Researcher: The target is a DUF2384 domain-containing protein from Shewanella: MCDGLELQRVLGLYYSKEEVIYVSSLLISWSSNSQEALNWLNKPIPAFEHMTAIEACEKGLSEHILTYLKQIENGGYA

The starting nanobody, numbered sequentially, is: DVQLVESGGGLVQAGGSLRLSCAASGFTFGDALMYWGRQAPGKGREWVSGIASDGGNTAYASSVKGRFTISRDNAKNTLYLQMNNLKPEDTALYYCVKVEPISRRELFAGSSRAYWGQGTQVTVSS

A model of the two together, with the target as the first chain:
Amino acid sequence: MCDGLELQRVLGLYYSKEEVIYVSSLLISWSSNSQEALNWLNKPIPAFEHMTAIEACEKGLSEHILTYLKQIENGGYA
Amino acid sequence: DVQLVESGGGLVQAGGSLRLSCAASGFTFGDALMYWGRQAPGKGREWVSGIASDGGNTAYASSVKGRFTISRDNAKNTLYLQMNNLKPEDTALYYCVKVEPISRRELFAGSSRAYWGQGTQVTVSS
């Protein structure tokens, strides 16, 4: 499954419709395609003790991931 | 050098309140994404709350939402956690955590870093 529907479905388990649109657009824009965006959800994040975004969301930390992504958007292109 | 010094912990009865502070130095605090983390005895580290560099976005673990409030004072290089309606399960060593800003490109390369302070103990008695 290599399309944005799967990405939005997975994000929808943890985020509101508005948040799903926001997060999916960021990840697709930053990664070149929907498959890379989807793959990132399962990639360990060193700053979060190597939890993946999905693992963090499963533990009730969906807002932590969202704030992290928003900070990167606002921090620009370094 | 990144220095994060937590204070304000103590012993409190269930239902009580505490306010934690973190004095930050060695970096530009106003540019930093900051979190509070905690570690209960015999357990792994747990993420509690986060706040964007400008204070505009905040995050709470579902277990503390509605009871804890994160804030920052960038003029004083200080991070705060107001903890209300404390429960015995909140007993833990509480850490101030700096997460380094990363580029959009580095997000997908999996390179990010966190700096943890030494912690301040919070003990909630039943």
């Amino acid at each position: 499954m290599c399309d944005g529907l799967e990405l939005q479905r997975v994000l929808g388990l943890y985020y509101s419709k508005e948040e799903v649109i926001y997060v999916s657009s960021l990840l697709i824009s930053w990664s070149s395609n929907s498959q890379e965006a989807l793959n990132w959800l399962n990639k360990p994040i060193p700053a979060f003790e190597h939890m993946t975004a999905i693992e963090a969301c499963e533990k009730g930390l969906s807002e932590h991931i969202l704030t992290y992504l928003k900070q990167i958007e606002n921090g620009g292109y370094a | 050098d990144v220095q994060l010094v937590e204070s304000g912990g103590g012993l409190v009865q269930a239902g009580g309140s505490l306010r934690l502070s973190c004095a930050a130095s060695g970096f530009t605090f106003g540019d930093a994404l900051m979190y509070w983390g905690r570690q209960a005895p015999g357990k792994g580290r747990e993420w509690v709350s986060g706040i964007a560099s400008d204070g505009g976005n905040t995050a709470y673990a579902s277990s503390v939402k509605g009871r804890f409030t994160i804030s920052r004072d960038n003029a004083k290089n200080t991070l705060y956690l107001q903890m209300n309606n404390l429960k015995p399960e909140d007993t833990a060593l509480y850490y101030c955590v700096k997460v380094e800003p990363i580029s959009r490109r580095e997000l997908f390369a999996g390179s990010s870093r966190a700096y943890w302070g030494q912690g301040t103990q919070v003990t909630v008695s039943s």

Modeller: All structures and binding changes here are computed predictions, not measurements.

Researcher: Does L107V leave the nanobody binding better or worse than the starting design?

Modeller: Far worse, by prediction. Leu107 in CDR3 nestles among the target's Trp30, Trp40, Tyr68 and Leu69, with a backbone hydrogen bond to Trp40. The variant cannot be placed reliably, so its contacts are unknown, but valine may be too short to fill this hydrophobic pocket. The starting design remains the current lead.

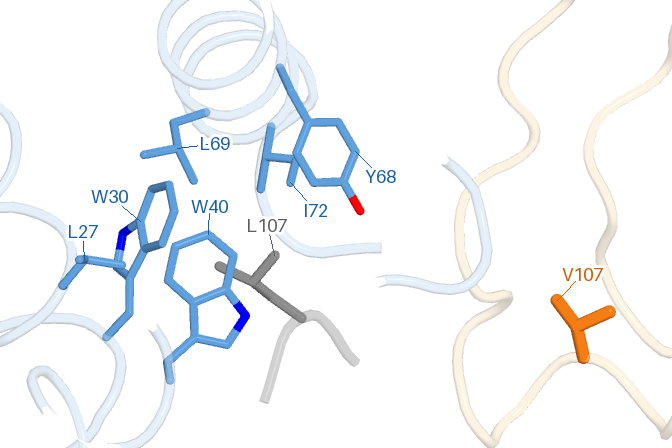
L107V overlaid on the earlier pose, with the old side chain gray, the new one orange and target residues, including Trp30, Trp40 and Tyr68, blue. These views use one predicted model apiece and draw its polar contacts as dashes; only those that persist from model to model count as bonds in the text.

Researcher: Would one anticipate the A114V candidate to bind less well than the current lead?

Modeller: Yes, much weaker binding is anticipated. Ala114 in CDR3 rests against the target's Ala47. No dependable complex emerges with valine, possibly because the spot has room for only a methyl group. Alanine stays.

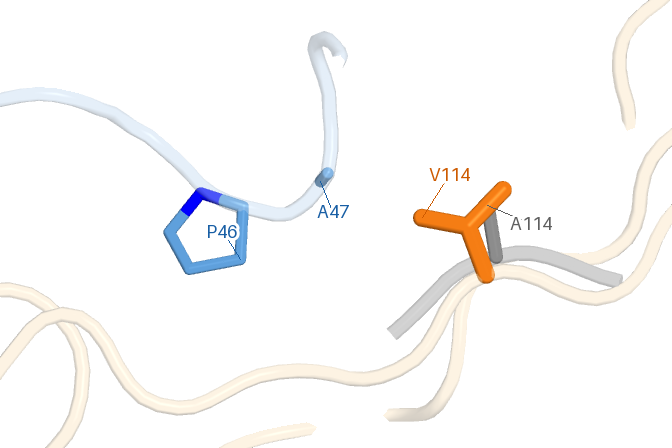
A114V beside the target's Pro46 and Ala47.

Researcher: Does D31S with S112T raise, lower or preserve binding?

Modeller: It lowers predicted binding sharply. CDR1 position 31 only grazes the target's Gln71 either way. In CDR3, Ser112 lies against target Ala47 and hydrogen-bonds to its backbone, whereas Thr112 bonds to target Tyr68 instead. That switch may be the cost, though the two mutations are not separated. Neither is kept.

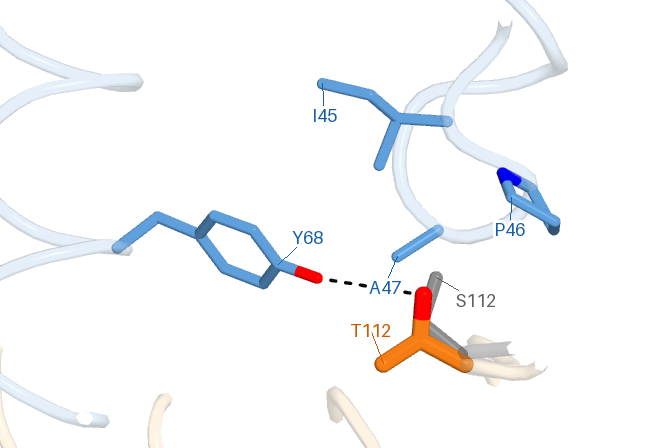
S112T near the target's Pro46, Ala47 and Tyr68.

Researcher: How do A52V, A59V and A109G together affect affinity?

Modeller: Predicted affinity falls steeply, so the current lead stands. In CDR2, Val52 makes firmer contact with target Gln71, and Val59 reaches target Thr67 as well as Glu63 and His64. Gly109 in CDR3 gives up a faint contact with target Lys43. Binder Asp31 gains a backbone hydrogen bond to Gln71, but binder Tyr60 loses its own to Glu63, and binder Ser112 switches its bond from target Ala47 to Tyr68.

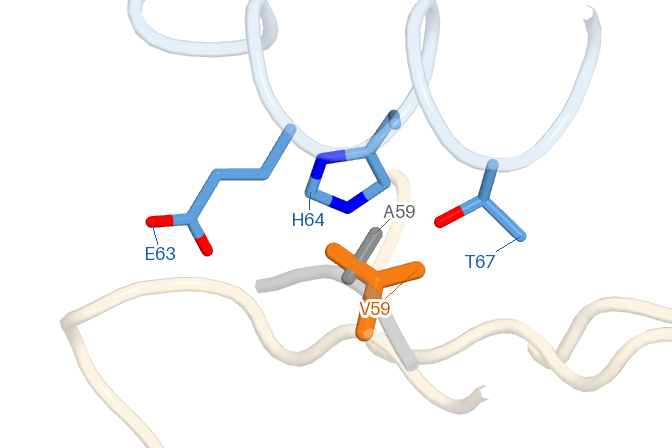
A59V beside the target's Glu63, His64 and Thr67.

Researcher: Would A52T with A59V be a step backward?

Modeller: No, a predicted step forward, and this becomes the current lead. Thr52 settles against target Gln71, and Val59 again adds target Thr67. Binder Asp31 bonds to Gln71, and framework Arg45 and Trp47 engage target Glu49, although binder Tyr60 and Lys65 lose their polar links to target Glu63. The previous candidate also has Val59, so the difference lies in threonine versus valine at 52, keeping Ala109, or both.

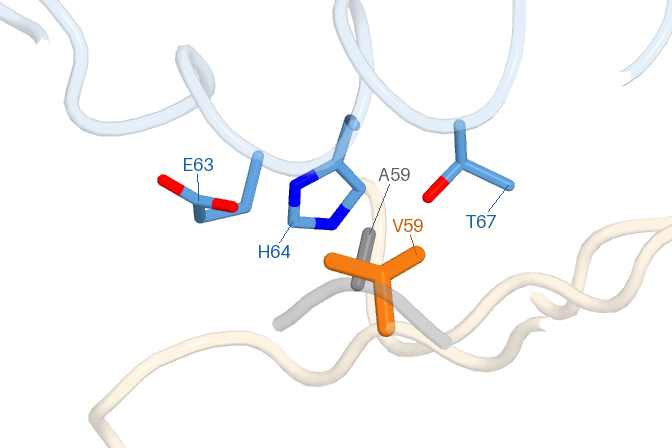
A59V with the target's Glu63, His64 and Thr67.

Researcher: Tell me whether V99I with F108M binds better or worse than the current lead.

Modeller: Worse, according to the prediction, and the pair is dropped. In CDR3, Ile99 keeps valine's contact with target Tyr68 and adds Ala47. Met108 retains target Leu27, Trp30 and Trp40 but misses Ser31 and Glu36, which phenylalanine reaches. Binder Trp47 also loses its hydrogen bond to target Glu49. Either mutation could contribute.

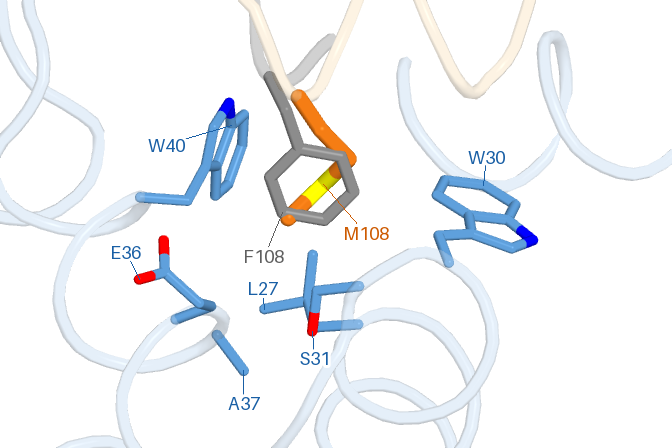
F108M among the target's Leu27, Trp30, Ser31, Glu36 and Trp40.

Researcher: Would you expect F108M alone to weaken binding?

Modeller: Yes, weaker binding is expected. Its backbone hydrogen bond to target Lys43 survives, but the Ser31 and Glu36 contacts go again, and binder Leu107 parts from target Leu69. In this background, flexible methionine seems to fill the site less well than an aromatic ring. The current lead is unchanged.

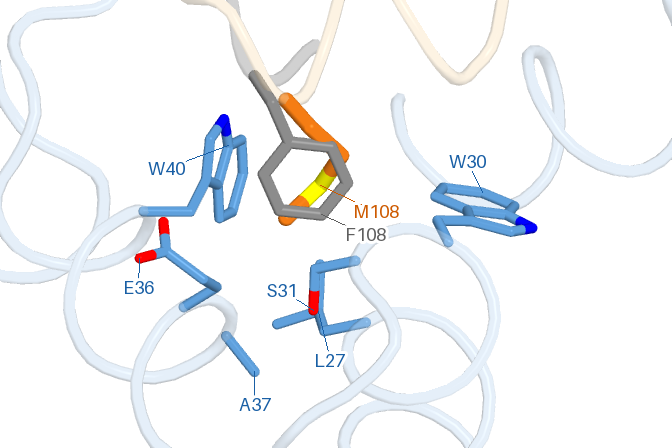
F108M near the target's Trp30, Ser31, Glu36 and Trp40.

Researcher: Indicate whether P101F, S103A and F108W together raise, lower or preserve binding.

Modeller: They greatly lower predicted binding and are discarded. In CDR3, Pro101 and Ser103 only brush the target around Tyr77, while Phe108 is well embedded. Tryptophan might overfill that site, but with no trustworthy pose for the variant, contacts cannot identify the cause.

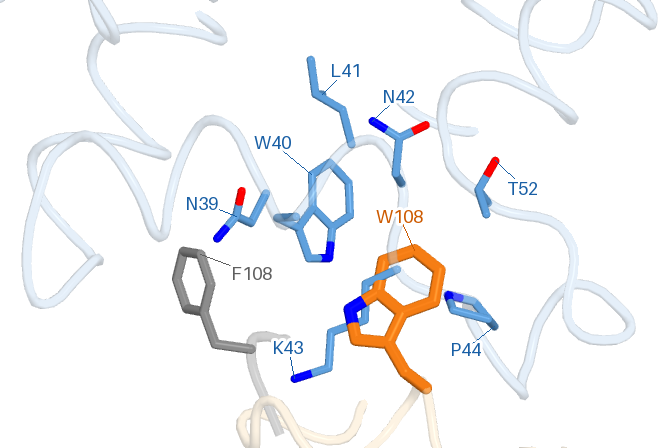
F108W overlaid on the earlier pose, near the target's Trp40, Lys43 and Pro44.

Researcher: Evaluate the effect of Y35W, F108M and S112G on affinity.

Modeller: Predicted affinity increases, making this the current lead. In CDR1, Trp35 keeps tyrosine's contact with target Phe48 and trades His64 for Ala47. Gly112 bonds backbone to backbone with Ala47, replacing serine's side-chain bond. Framework Arg45 forms a salt bridge with target Glu49, and Trp47 lies against target Glu49 and Met51. Met108 still touches less than phenylalanine. Since it hurts alone, the gain probably depends on one or both of the other mutations.

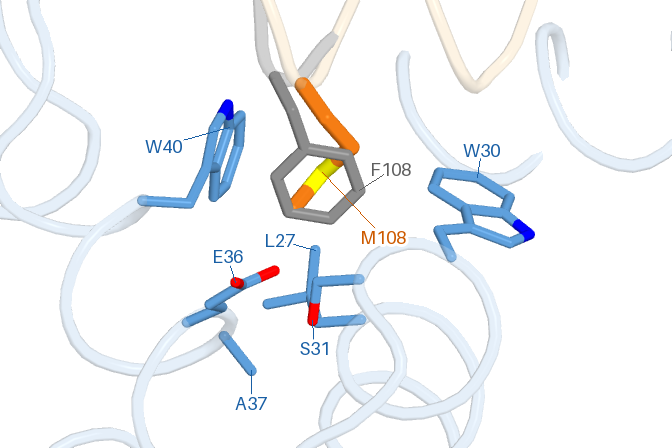
F108M beside the target's Leu27, Trp30 and Trp40.

Researcher: Would S53L, N57W and V59R set this binder back?

Modeller: Yes, modelled binding worsens greatly, and none of these CDR2 mutations is kept. Leu53 retains the backbone hydrogen bond to target Gln71 but lacks serine's hydroxyl bond. Trp57 meets target Leu66 and Lys70, where asparagine makes little contact. Arg59 gains a salt bridge to target Glu63 but leaves His64. Attractive new contacts need not add up to a better interface.

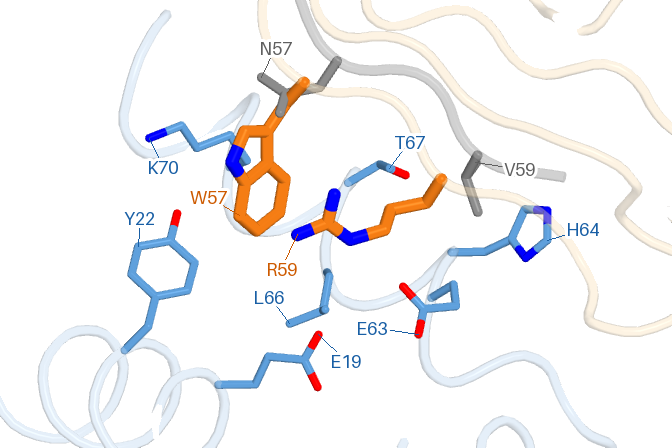
V59R and N57W near the target's Glu63, His64, Leu66, Thr67 and Lys70.

Researcher: Is binding better or worse with L33Y, I102L and G110T?

Modeller: It is predicted to be far worse, so the current lead stays. Tyr33 in CDR1 adds target Thr67 to Tyr68 and Gln71. In CDR3, Leu102 loosens isoleucine's contact with target Ile72, and Thr110 presses against target Lys43, which glycine only skims. The backbone bonds from binder Asp31 to target Gln71 and from binder Gly112 to target Ala47 disappear, suggesting that the loops shift.

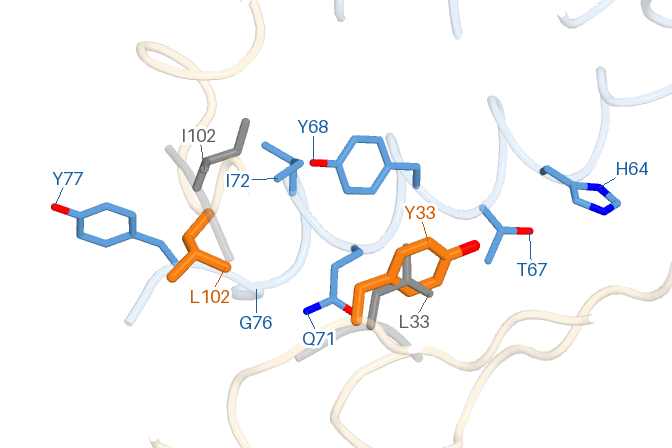
L33Y and I102L near the target's Thr67, Tyr68, Gln71 and Ile72.

Researcher: Would one anticipate weaker binding from S111R?

Modeller: No, comparable binding is anticipated. Serine and arginine at this CDR3 position both make only glancing contact with target Pro46 and Tyr68, which probably explains why size and charge matter so little. The current lead keeps serine.

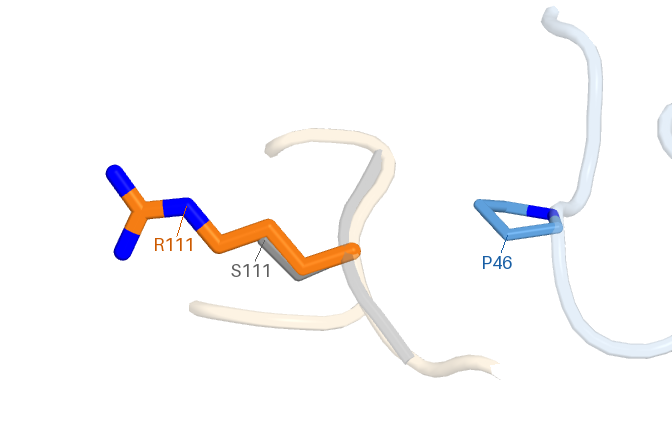
S111R beside the target's Pro46.

Researcher: Does S53T with G110A raise, lower or preserve binding?

Modeller: It lowers computed binding by a wide margin, and both are dropped. Thr53 keeps the backbone bond to target Gln71 but loses the side-chain bond, despite having a hydroxyl. Ala110 leans on target Lys43. Binder Asp31 also loses its bond to Gln71, and binder Trp35 shifts from target Ala47 to His64. Either added methyl group could be disturbing the fit.

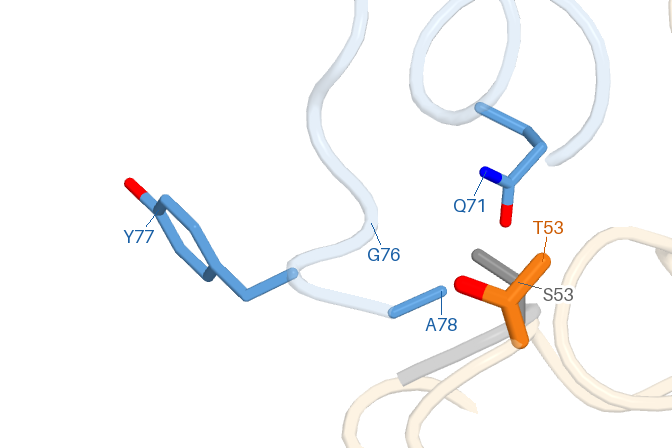
S53T near the target's Gln71, Gly76 and Tyr77.

Researcher: What does V99L do to affinity?

Modeller: Predicted affinity decreases, so valine stays. Leu99 adds target Ala47 to Tyr68, but binder Trp35 loses Ala47, and binder Trp47 leaves target Glu49 and Met51. A larger residue here may displace its neighbours, which would also fit the earlier candidate containing Ile99.

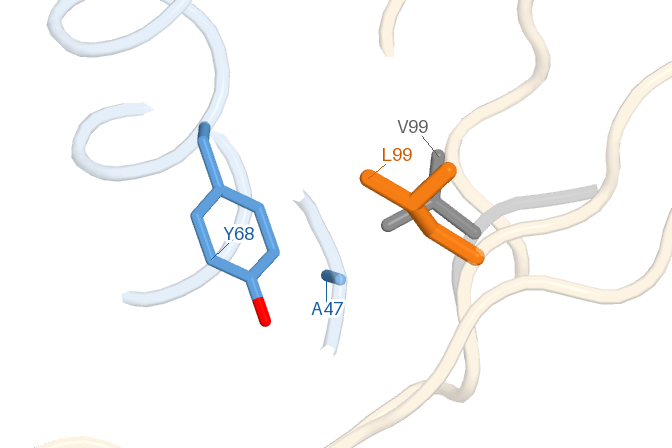
V99L beside the target's Ala47 and Tyr68.

Researcher: Would R104G be a step backward?

Modeller: No, predicted binding improves, and this becomes the current lead. Arg104 in CDR3 lies against target Trp30, whereas glycine scarcely reaches Trp30 or Ile72. Binder Met108 gains target Glu36, while binder Leu107 loses its backbone bond to target Trp40. These contacts do not readily explain the gain; perhaps glycine lets the loop sit with less strain.

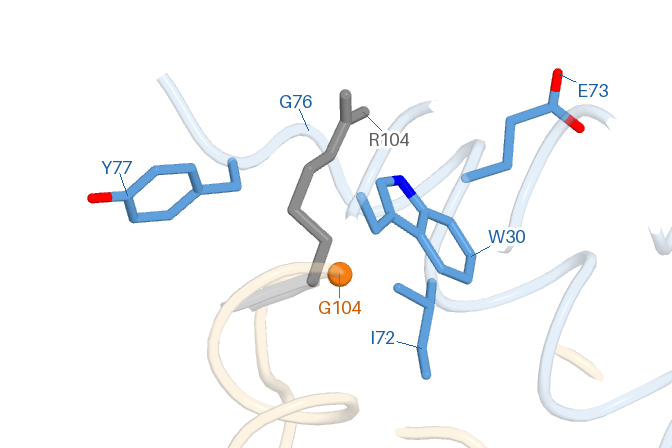
R104G near the target's Trp30, Ile72 and Glu73.

Researcher: Does S103N with M108F bind better or worse than the current lead?

Modeller: Far worse in the prediction, so neither is kept. Asn103, like serine, hardly contacts the target. Phe108 gains target Leu27, Ser31 and Ala37 but loses Glu36 and the backbone bond to Lys43. Binder Trp47 also loses its backbone bond to target His64. Phenylalanine's earlier advantage may depend on the surrounding loop, or Asn103 may be responsible.

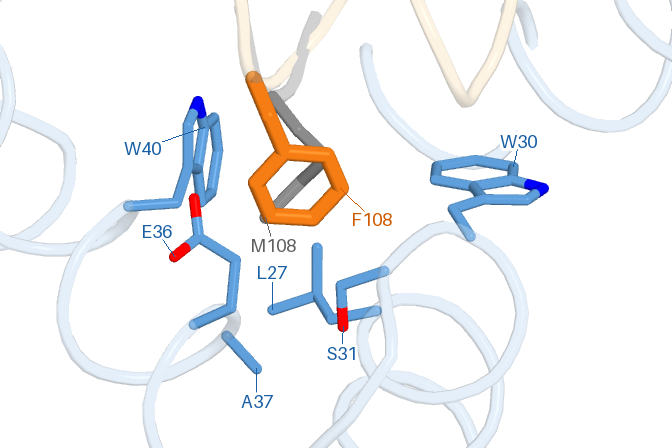
M108F among the target's Leu27, Trp30, Ser31, Glu36, Ala37 and Trp40.

Researcher: Would you expect W35L, G104I and A109D together to weaken binding?

Modeller: Yes, much weaker binding is expected, and the current lead holds. Binder Trp35 rests on target Phe48, while Gly104 and Ala109 sit at the fringe, near target Trp30 and Lys43 respectively. The variant has no reliable bound arrangement. Losing aromatic packing or loop flexibility is plausible, but the cause is unresolved.

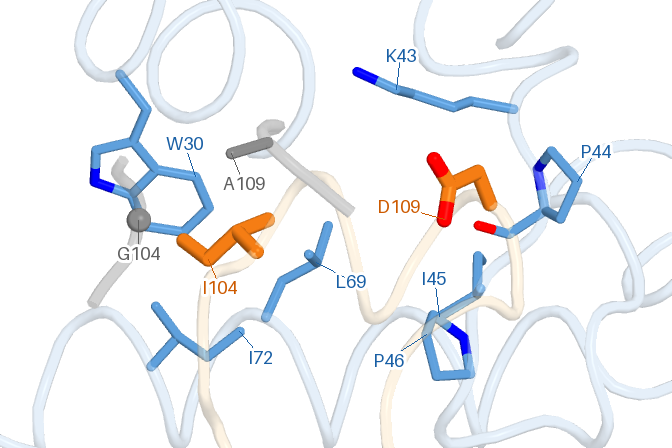
G104I and A109D overlaid on the earlier pose, near the target's Trp30, Lys43 and Ile72.

Researcher: Which design is best overall?

Modeller: The one carrying Y35W, A52T, A59V, R104G, F108M and S112G. It is predicted to bind far better than the start, with a confidently modelled interface.

Its sequence is: DVQLVESGGGLVQAGGSLRLSCAASGFTFGDALMWWGRQAPGKGREWVSGITSDGGNTVYASSVKGRFTISRDNAKNTLYLQMNNLKPEDTALYYCVKVEPISGRELMAGSGRAYWGQGTQVTVSS

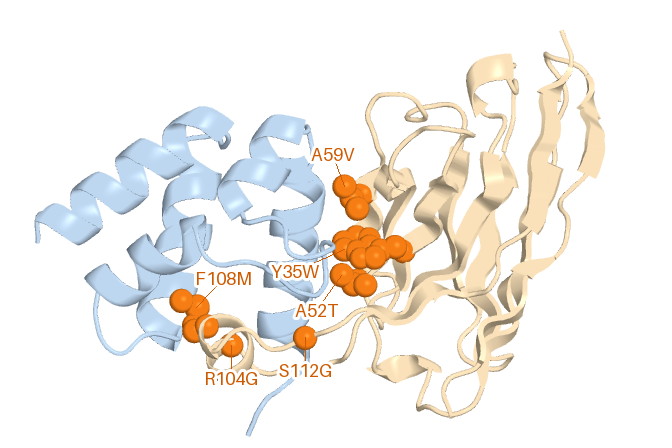
The final complex, with the target pale blue, the binder pale orange and side chains that differ from the start as orange spheres.

Researcher: What does this target want from a binder?

Modeller: The predictions favor hydrophobic CDR3 side chains against the target's Trp30, Trp40, Tyr68 and Ile72: leucine at 107, supported by valine at 99, isoleucine at 102 and methionine at 108, where the choice over phenylalanine may depend on context. Beside target Ala47, they favor small residues, with alanine at 114 and a hydrogen bond from position 112 to the target backbone. Glycine is preferred to arginine at 104.

Elsewhere, the favored design sets Trp35 and Trp47 against target Phe48, pairs Arg45 with target Glu49, and rests Val59 on target Glu63, His64 and Thr67. Its Leu33 and Thr52 flank target Gln71, while the binder's Asp31 backbone and Ser53 hydrogen-bond to it.

The predictions argue against shortening binder residue 107 or enlarging 99 or 114. More tentatively, since those mutations come in groups, they disfavor replacing binder Ser53 or Gly110, or gaining contacts at the expense of hydrogen bonds to target Ala47 and Gln71.